# A nanobody against the helix-and-loop face of a YcfA-like protein

The surface that this nanobody covers on the YcfA-like protein has two parts. Helical segments present leucine and methionine among polar and charged side chains, while a neighbouring loop displays threonine, aspartate, proline, serine and arginine in a row. Nothing here has been measured in an assay: the structures and all effects on binding are a model's predictions.

Target sequence: MSRLPTLSGRELVSILQRLGYAVVRQRGSHMRLRHPTDPSRKPTTVPDHRELKPGTLHAILRDAALTVEQLREML

Starting nanobody (VHH): DVQLQESGGGLVQAGGSLRLSCAASGSGVKIYIMGWWRQAPGKEREFVARIWGGSDTYLADSVKGRFTISIDSAENTLALQMNRLKPEDTAVYYCFAVSRPLYWGQGTQVTVSS

Computed backbone of the complex, before any changes:
């Protein structure tokens, strides 16, 4: 069983928006997100890719203070 | 829908303690995160604390070491234990729940006198 889910950049943005993130700009294939009120959730950049690379996904989860388990709860 | 009901606010002298509670009710909606914001007159809303599940907690720097957040899953009740209160803690405290974007309570006033 895979521990890290496979998802697109836009799917991850949707999950982050449900946590209160806002997309503050997009430059090319990169969407920049910030959380306006929760300081534990750092700014992060999500590539607009059909499938996020595992390293990129882990970095974004770290920025957002999300565990893989928490991400799976929101799928 | 989620309904949030806050209690436990009031007037307390500096150095004192209060315990806020927030009862969550509603049908069929998964709640991921519960927490507290506060707003003093004329100021922007300030994040206080949140908890995911029963153990993943985060507290704002201004309240670390003084406040504790917890949830009683058996009673479905969020609590904020506030110790060593300061006049700067005076605010309306709002319970929130993340399920779809966000749900708010109506707020409970906490006033800390010097």
């Amino acid at each position: 069983m895979s521990r890290l889910p496979t998802l697109s950049g836009r799917e991850l943005v949707s999950i982050l928006q449900r946590l209160g993130y806002a997309v503050v700009r997009q430059r090319g294939s990169h969407m920049r997100l910030r959380h306006p009120t929760d300081p534990s959730r750092k700014p992060t950049t999500v590539p607009d890719h059909r499938e996020l690379k595992p390293g990129t996904l882990h970095a974004i989860l770290r920025d957002a203070a999300l565990t893989v388990e928490q991400l799976r709860e929101m799928l | 829908d989620v309904q949030l009901q806050e209690s436990g606010g009031g007037l307390v002298q500096a150095g004192g303690s209060l315990r806020l509670s927030c009862a969550a009710s509603g049908s069929g909606v998964k709640i991921y995160i519960m927490g507290w914001w506060r707003q003093a007159p004329g100021k922007e809303r300030e994040f206080v604390a949140r908890i995911w599940g029963g153990s993943d907690t985060y507290l704002a720097d201004s309240v670390k070491g003084r406040f504790t957040i917890s949830i009683d899953s058996a009673e479905n009740t969020l609590a904020l234990q506030m110790n060593r209160l300061k006049p700067e803690d005076t605010a309306v405290y709002y319970c929130f729940a993340v399920s779809r974007p966000l749900y708010w309570g109506q707020g409970t006033q906490v006033t800390v006198s010097s």

Residues are numbered sequentially along each chain, without an antibody numbering scheme.

At the start, the binder's Tyr32 in CDR1 hydrogen-bonds to target Arg18 and rests on Glu73 and Met74. In CDR2, Trp52 lies against target Leu19, Leu66, Gln70 and Met74 and hydrogen-bonds to Glu73, while binder Asp56 hydrogen-bonds to target Gln70.

The target loop from Thr37 to Ser40 meets the binder's framework residues Trp37 and Phe47 and its CDR2 residue Tyr58. Binder Arg50, also in CDR2, forms a salt bridge with target Asp38 and a hydrogen bond with Ser40, close to the like charge of Arg41.

Each candidate is made from the best design so far, called the parent, and compared with it. Mutations always refer to the binder.

## 1. W52F and R100P

Computed binding goes down with W52F in CDR2 and R100P in CDR3. The model cannot place this candidate reliably, so its contacts are unknown. Phenylalanine lacks the ring NH that Trp52 offers target Glu73, and proline restricts the backbone where Arg100 only grazes target Arg18. The pair does not separate these effects, and the starting design remains the parent.

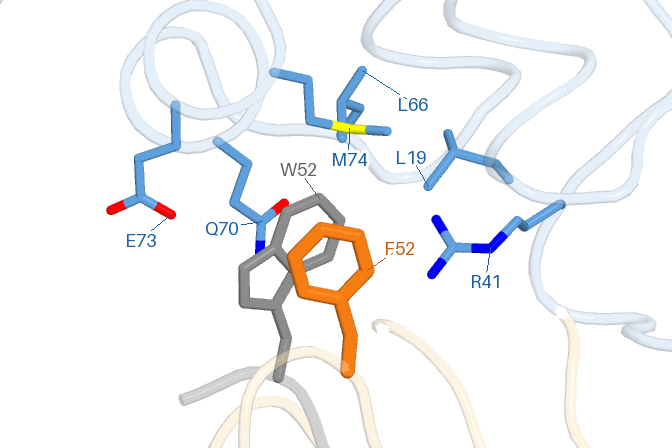
W52F, with the old side chain in gray, the new one in orange, and target residues including Gln70, Glu73 and Met74 in blue. The close-ups each come from a single predicted structure, whose polar contacts are dashed; only those that persist from model to model count as bonds in the text.

## 2. Y32K and Y58R

Together, Y32K and Y58R are predicted to be severely damaging. Flexible cations replace the rings that cover target Glu73 and Met74 on one side and Pro39 and Ser40 on the other. Lys32 might be repelled by target Arg18, but no dependable complex emerges to support that inference.

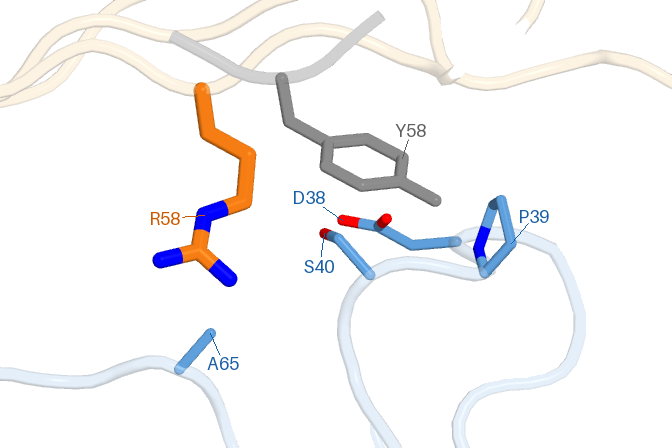
Y58R beside target Asp38, Pro39 and Ser40.

## 3. Y32K and W52R

Pairing Y32K with W52R leaves a candidate far less likely to bind, by the model. Its position on the target is uncertain. Arginine is plausibly a poor substitute for Trp52 against target Leu19, Leu66 and Met74, since burying a charge means stripping away its water. Lys32 could also contribute, and neither mutation is kept.

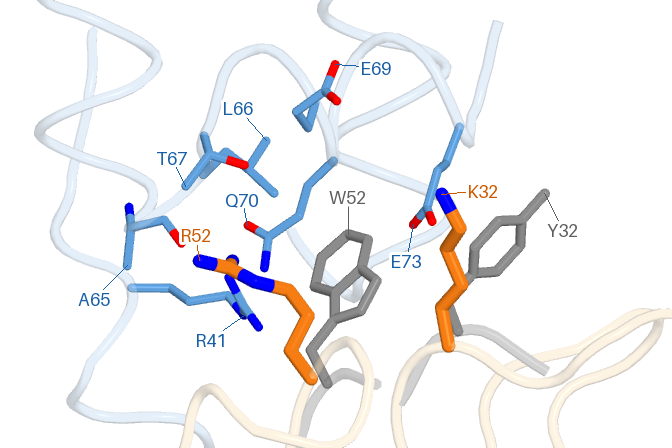
W52R and Y32K, overlaid on the parent's pose, near target Leu66, Gln70 and Glu73.

## 4. I33E

With I33E in CDR1, computed binding goes up sharply. Ile33 hardly reaches target Leu19 and Arg41, whereas Glu33 forms a salt bridge with Arg41. The carboxylate may also ease repulsion between that target arginine and binder Arg50, which now lies against it.

Elsewhere, binder Arg45 takes over from Trp37 against target Thr37, and the backbone of binder Ser99 gains a hydrogen bond to target Arg18. Binder Trp52 and Tyr58 lose contact with target Leu19 and Pro39, respectively. This candidate becomes the parent.

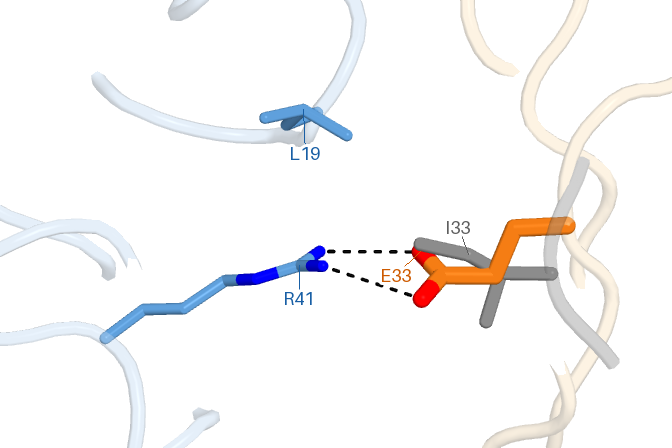
I33E with target Leu19 and Arg41.

## 5. Y32N and Y58R

The combination of Y32N and Y58R is expected to help. The compact amide of Asn32 keeps contact with target Met74 and hydrogen-bonds to the backbone of Glu73, a residue the tyrosine merely leans on. Arg58 rests against target Ser40, as Tyr58 does in the parent.

New hydrogen bonds also join the backbones of binder Phe47 and target Thr37, and link binder Arg100 to the backbone of target Met74. Both mutations carry forward, with the credit undivided. That Arg58 is acceptable here casts suspicion on Lys32 in candidate 2.

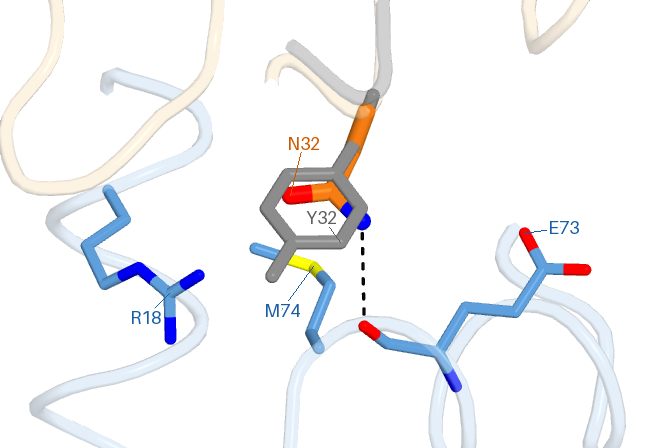
Y32N among target Arg18, Glu73 and Met74.

## 6. R50I and L102F

R50I in CDR2 with L102F in CDR3 is expected to hurt badly, and the model finds no convincing arrangement. Isoleucine can reproduce neither the salt bridge from Arg50 to target Asp38 nor its hydrogen bond to Ser40. Because Leu102 only skims target Arg18 and Gly20, position 50 is the likelier cause.

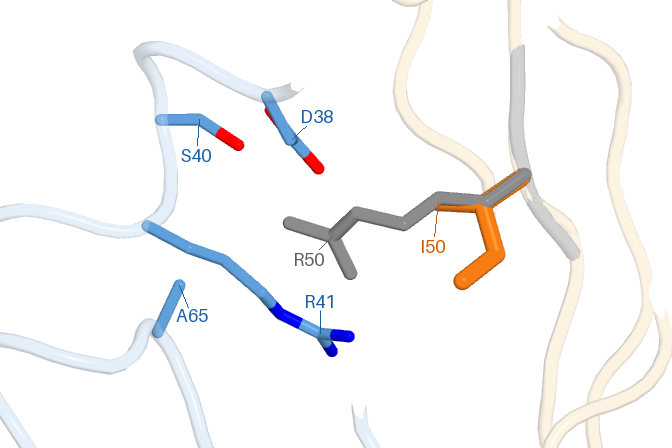
R50I, superimposed on the parent's pose, with target Asp38, Ser40 and Arg41.

## 7. R50I and D56W

Computed binding falls steeply when R50I accompanies D56W. Besides removing the arginine's polar links to the target loop, this candidate puts a bulky indole where Asp56 hydrogen-bonds to target Gln70. Either change could explain why no reliable complex is predicted. The parent stays as it is.

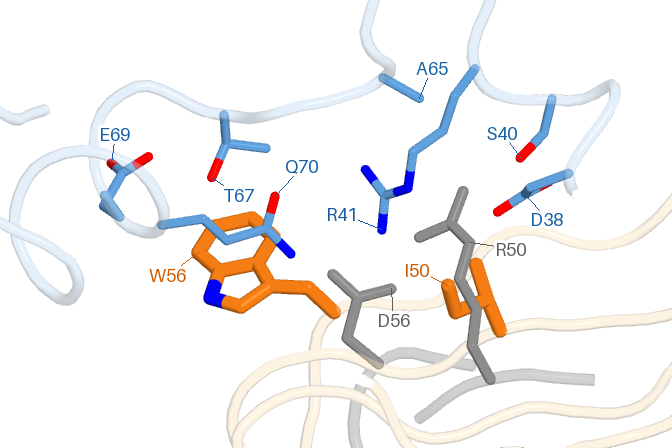
R50I and D56W near target Asp38, Ser40, Arg41 and Gln70.

## 8. W52F and P101D

W52F joined by P101D in CDR3 is predicted to be advantageous. Phe52 stays against target Gln70 and Met74, giving up the tryptophan's contact with Leu66 and its hydrogen bond to Glu73. Asp101 brushes target Arg18, whereas Pro101 has no steady partner, and its negative charge may suit that neighbourhood.

Target Arg18 also gains a hydrogen bond with binder Asn32 and contact with Val98. Binder Arg100 draws away from it, plausibly relieving repulsion, and loses its bond to the backbone of target Met74. Both mutations enter the parent, although neither is isolated as the cause.

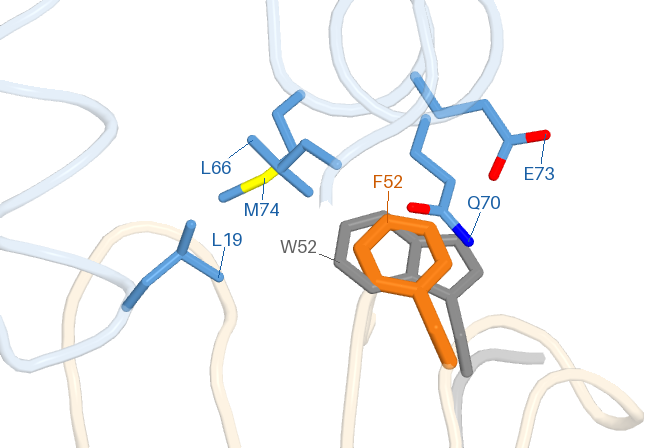
W52F amid target Leu19, Leu66, Gln70, Glu73 and Met74.

## 9. F52Y and R58Q

By the model, F52Y and R58Q make binding much less likely. Tyrosine adds a hydroxyl to the ring lying on target Gln70 and Met74, and glutamine shortens and neutralizes the side chain beside target Ser40. A buried hydroxyl without a partner could be costly, but with no trustworthy structure the cause stays open.

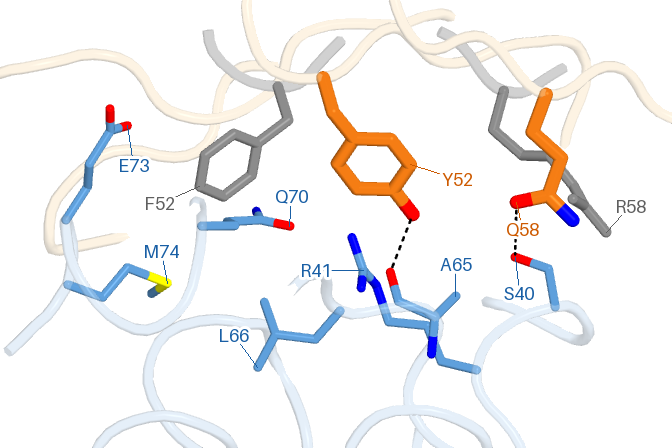
F52Y and R58Q with target Ser40, Gln70, Glu73 and Met74.

## 10. R58T and S99N

A large drop in computed binding follows R58T and S99N, and the candidate has no well-defined placement. Threonine may be too short to reach target Ser40. In CDR3, Ser99 bonds to target Arg18 through its backbone, which asparagine retains, so any harm there might come from crowding or an altered loop shape. Neither mutation is kept.

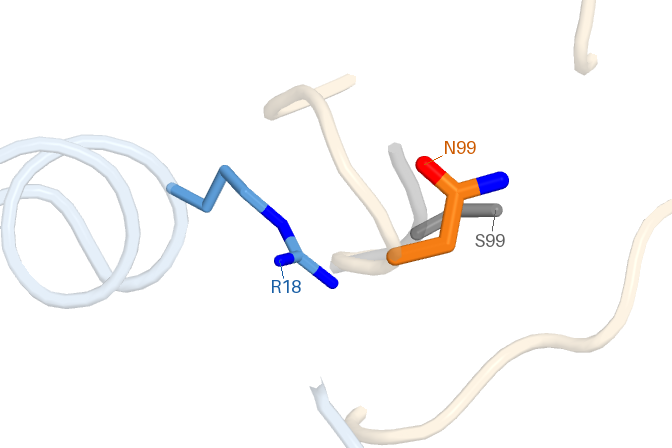
S99N, laid onto the parent's pose, next to target Arg18.

## 11. F52V

On its own, F52V is predicted to be highly damaging. Where the phenyl ring covers target Gln70 and Met74, valine makes only glancing contact with Thr67 and Gln70. The nanobody shifts, and its Asn32 loses hold of target Arg18, Glu73 and Met74.

New contacts, including a hydrogen bond from binder Glu33 to target Gln70, do not compensate. Hydrophobicity alone seems insufficient at position 52, where the ring's size and shape probably help seat the binder.

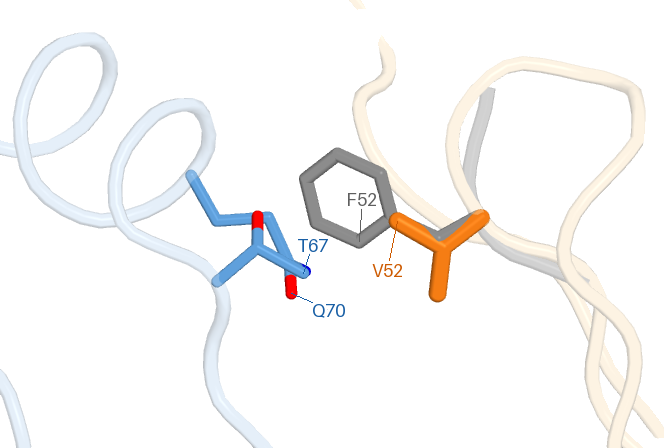
F52V near target Thr67 and Gln70, with the parent laid onto the new pose.

## 12. R50D

The charge reversal R50D sends computed binding far down, leaving no credible bound arrangement. Aspartate would face target Asp38 with a like charge and may fall short of Ser40. Any attraction to target Arg41 appears too small to compensate. This single mutation supports the idea that losing Arg50 also harms candidates 6 and 7.

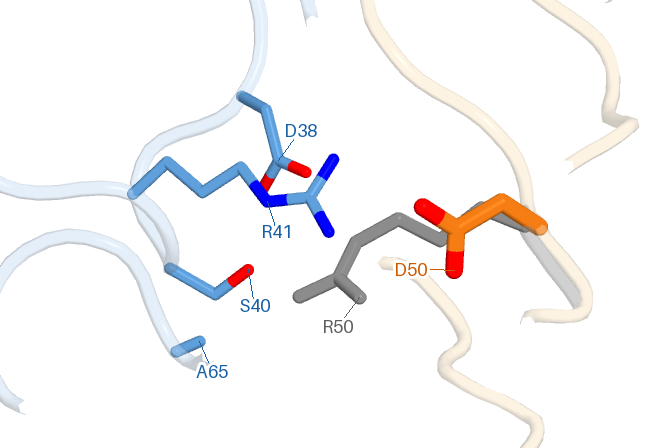
R50D, overlaid on the parent's pose, beside target Asp38, Ser40 and Arg41.

## 13. F52R and D56T

F52R with D56T is expected to hurt greatly. Arginine brings a charge to the ring's place on target Met74, while threonine removes the carboxylate that accepts a hydrogen bond from target Gln70. As with Arg52 in candidate 3, the model cannot settle on a complex, though a second mutation clouds the reading each time.

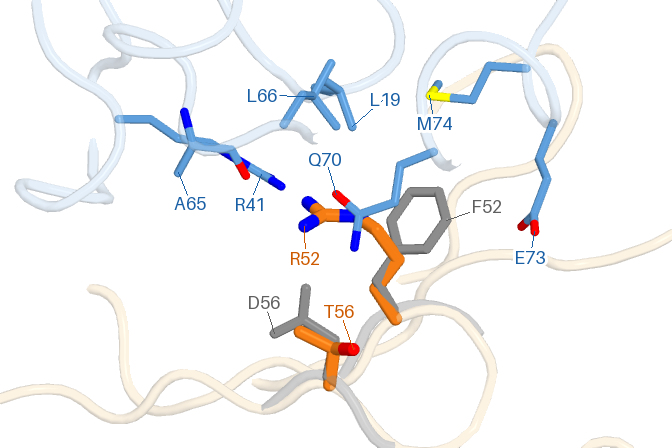
F52R and D56T, placed on the parent's pose, near target Leu66, Gln70 and Met74.

## 14. R100P

Taken alone, R100P lowers computed binding. Arg100 has little contact with target Arg18, and Pro100 gains a backbone hydrogen bond to it. However, binder Asn32 and Ser99 both lose their bonds to that same arginine. Proline's constrained backbone probably rearranges this network for a net loss, which may also bear on candidate 1.

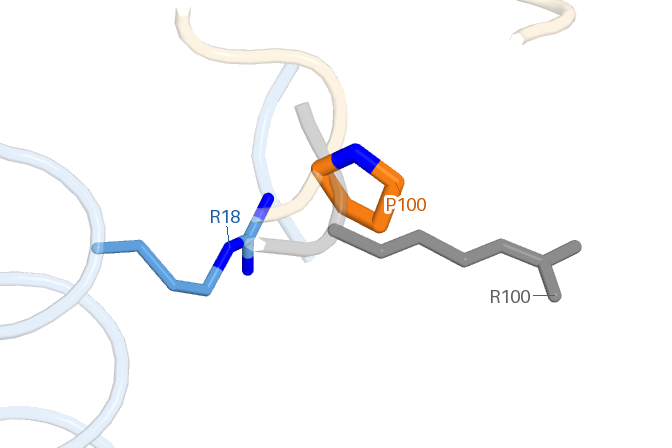
R100P beside target Arg18.

## 15. D101K and L102G

The CDR3 mutations D101K and L102G are predicted to be damaging. Both positions remain at the fringe of target Arg18, while the faint contact with Gly20 disappears and binder Phe47 comes off target Thr37. These small changes explain little. Lysine may repel the target arginine, or glycine may loosen the loop.

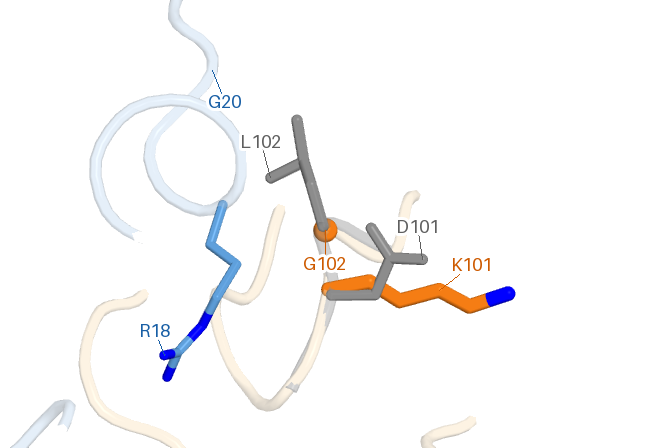
D101K and L102G with target Arg18 and Gly20.

## 16. L102F

L102F is predicted to be tolerated, with computed binding essentially unchanged. Phenylalanine spreads over target Arg18, Leu19 and Gly20, a patch that leucine scarcely reaches, so added contact need not bring a gain. The result points again to R50I in candidate 6. The parent keeps Leu102.

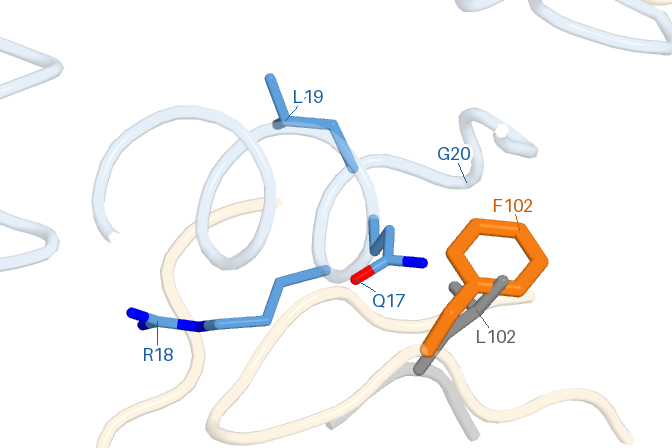
L102F alongside target Gln17, Arg18, Leu19 and Gly20.

## 17. F52L and V98P

The candidate carrying F52L and V98P is far less likely to bind, by the model, and its geometry is unresolved. Leucine lacks the flat face that Phe52 presents to target Gln70 and Met74. Proline may distort CDR3 where Val98 nestles against target Arg18 and Leu19. Either could be responsible.

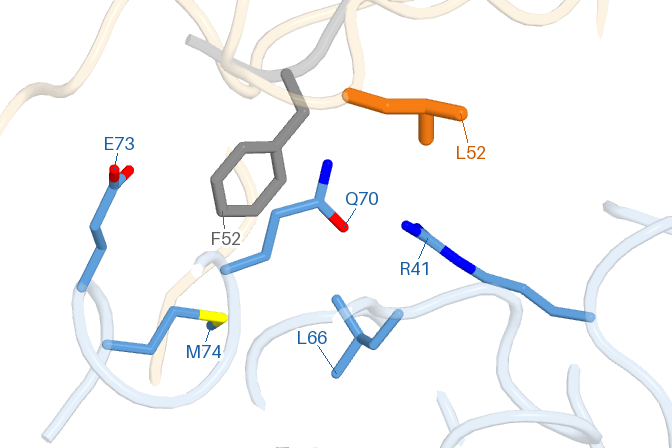
F52L, superimposed on the parent's pose, among target Leu66, Gln70, Glu73 and Met74.

## 18. N32T and S99E

Computed binding goes down markedly with N32T and S99E. Thr32 still touches target Met74 but lacks the asparagine's hydrogen bonds to Arg18 and the Glu73 backbone. Glu99 preserves the backbone bond to target Arg18. The visible loss is therefore at position 32, although a cost from the glutamate cannot be excluded.

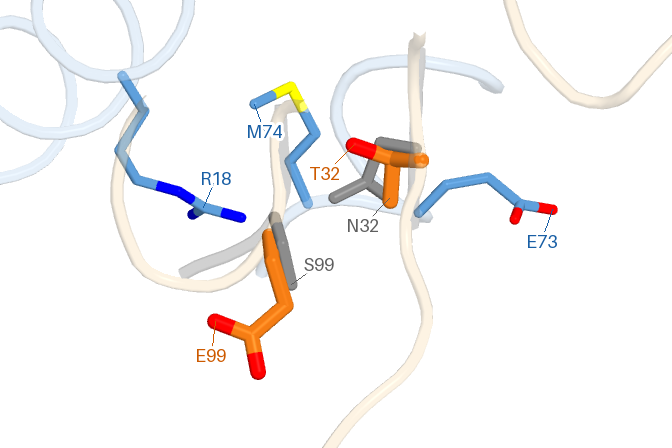
N32T and S99E near target Arg18, Glu73 and Met74.

## 19. N32Q and D56E

N32Q and D56E, each adding one methylene group, are expected to hurt severely. Gln32 keeps the hydrogen bond to target Arg18 and lies against Glu73 and Met74, but loses the bond to the Glu73 backbone. Glu56 only brushes target Gln70 instead of bonding to it, and binder Phe47 leaves target Pro39. Because the functional groups are unchanged, length probably matters at one or both positions. The parent is retained.

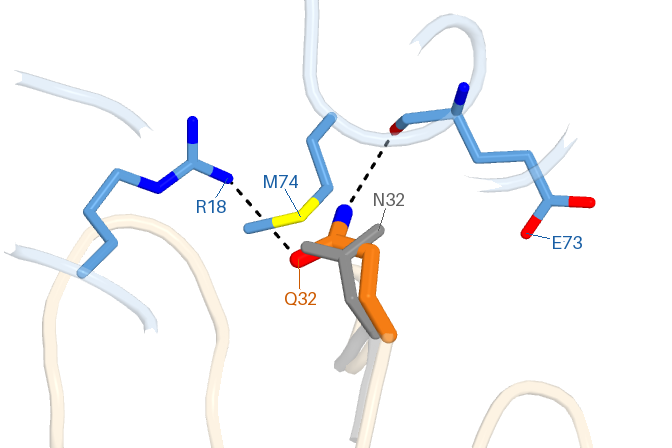
N32Q with target Arg18, Glu73 and Met74.

## The resulting design

Candidate 8 is the best overall, with computed binding far above that of the start and a confidently predicted interface. It carries Y32N, I33E, W52F, Y58R and P101D.

Final sequence: DVQLQESGGGLVQAGGSLRLSCAASGSGVKINEMGWWRQAPGKEREFVARIFGGSDTRLADSVKGRFTISIDSAENTLALQMNRLKPEDTAVYYCFAVSRDLYWGQGTQVTVSS

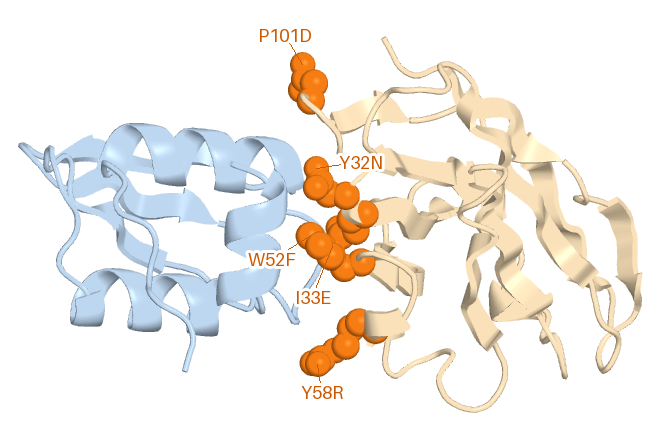
The final complex, with the target in pale blue, the binder in pale orange, and side chains that differ from the start as orange spheres.

## What this target wants from a binder

At the target loop, the predictions favor complementary charges: binder Glu33 for target Arg41, and binder Arg50 for target Asp38 and Ser40. Single mutations support both choices. The binder's Arg45, Phe47 and Arg58 supply packing along the same loop.

On the helices, they favor an aromatic ring at binder position 52, phenylalanine in the best design, over target Gln70 and Met74. Short polar side chains flank it, with Asn32 bridging target Arg18 and the Glu73 backbone, and Asp56 meeting target Gln70, though the evidence for these two comes from paired mutations. CDR3 attends to target Arg18 through Val98 and the Ser99 backbone, with Asp101 nearby.

The predictions argue against replacing Arg50, shrinking position 52 to valine, or putting proline at 100. Less directly, they disfavor positive charge at binder positions 32, 52 and 101, and lengthening Asn32 and Asp56 together. Extra bulk at 102 brings no computed gain. In the model, this surface rewards matched charges and hydrogen-bonding groups of suitable reach, arranged around a well-seated ring.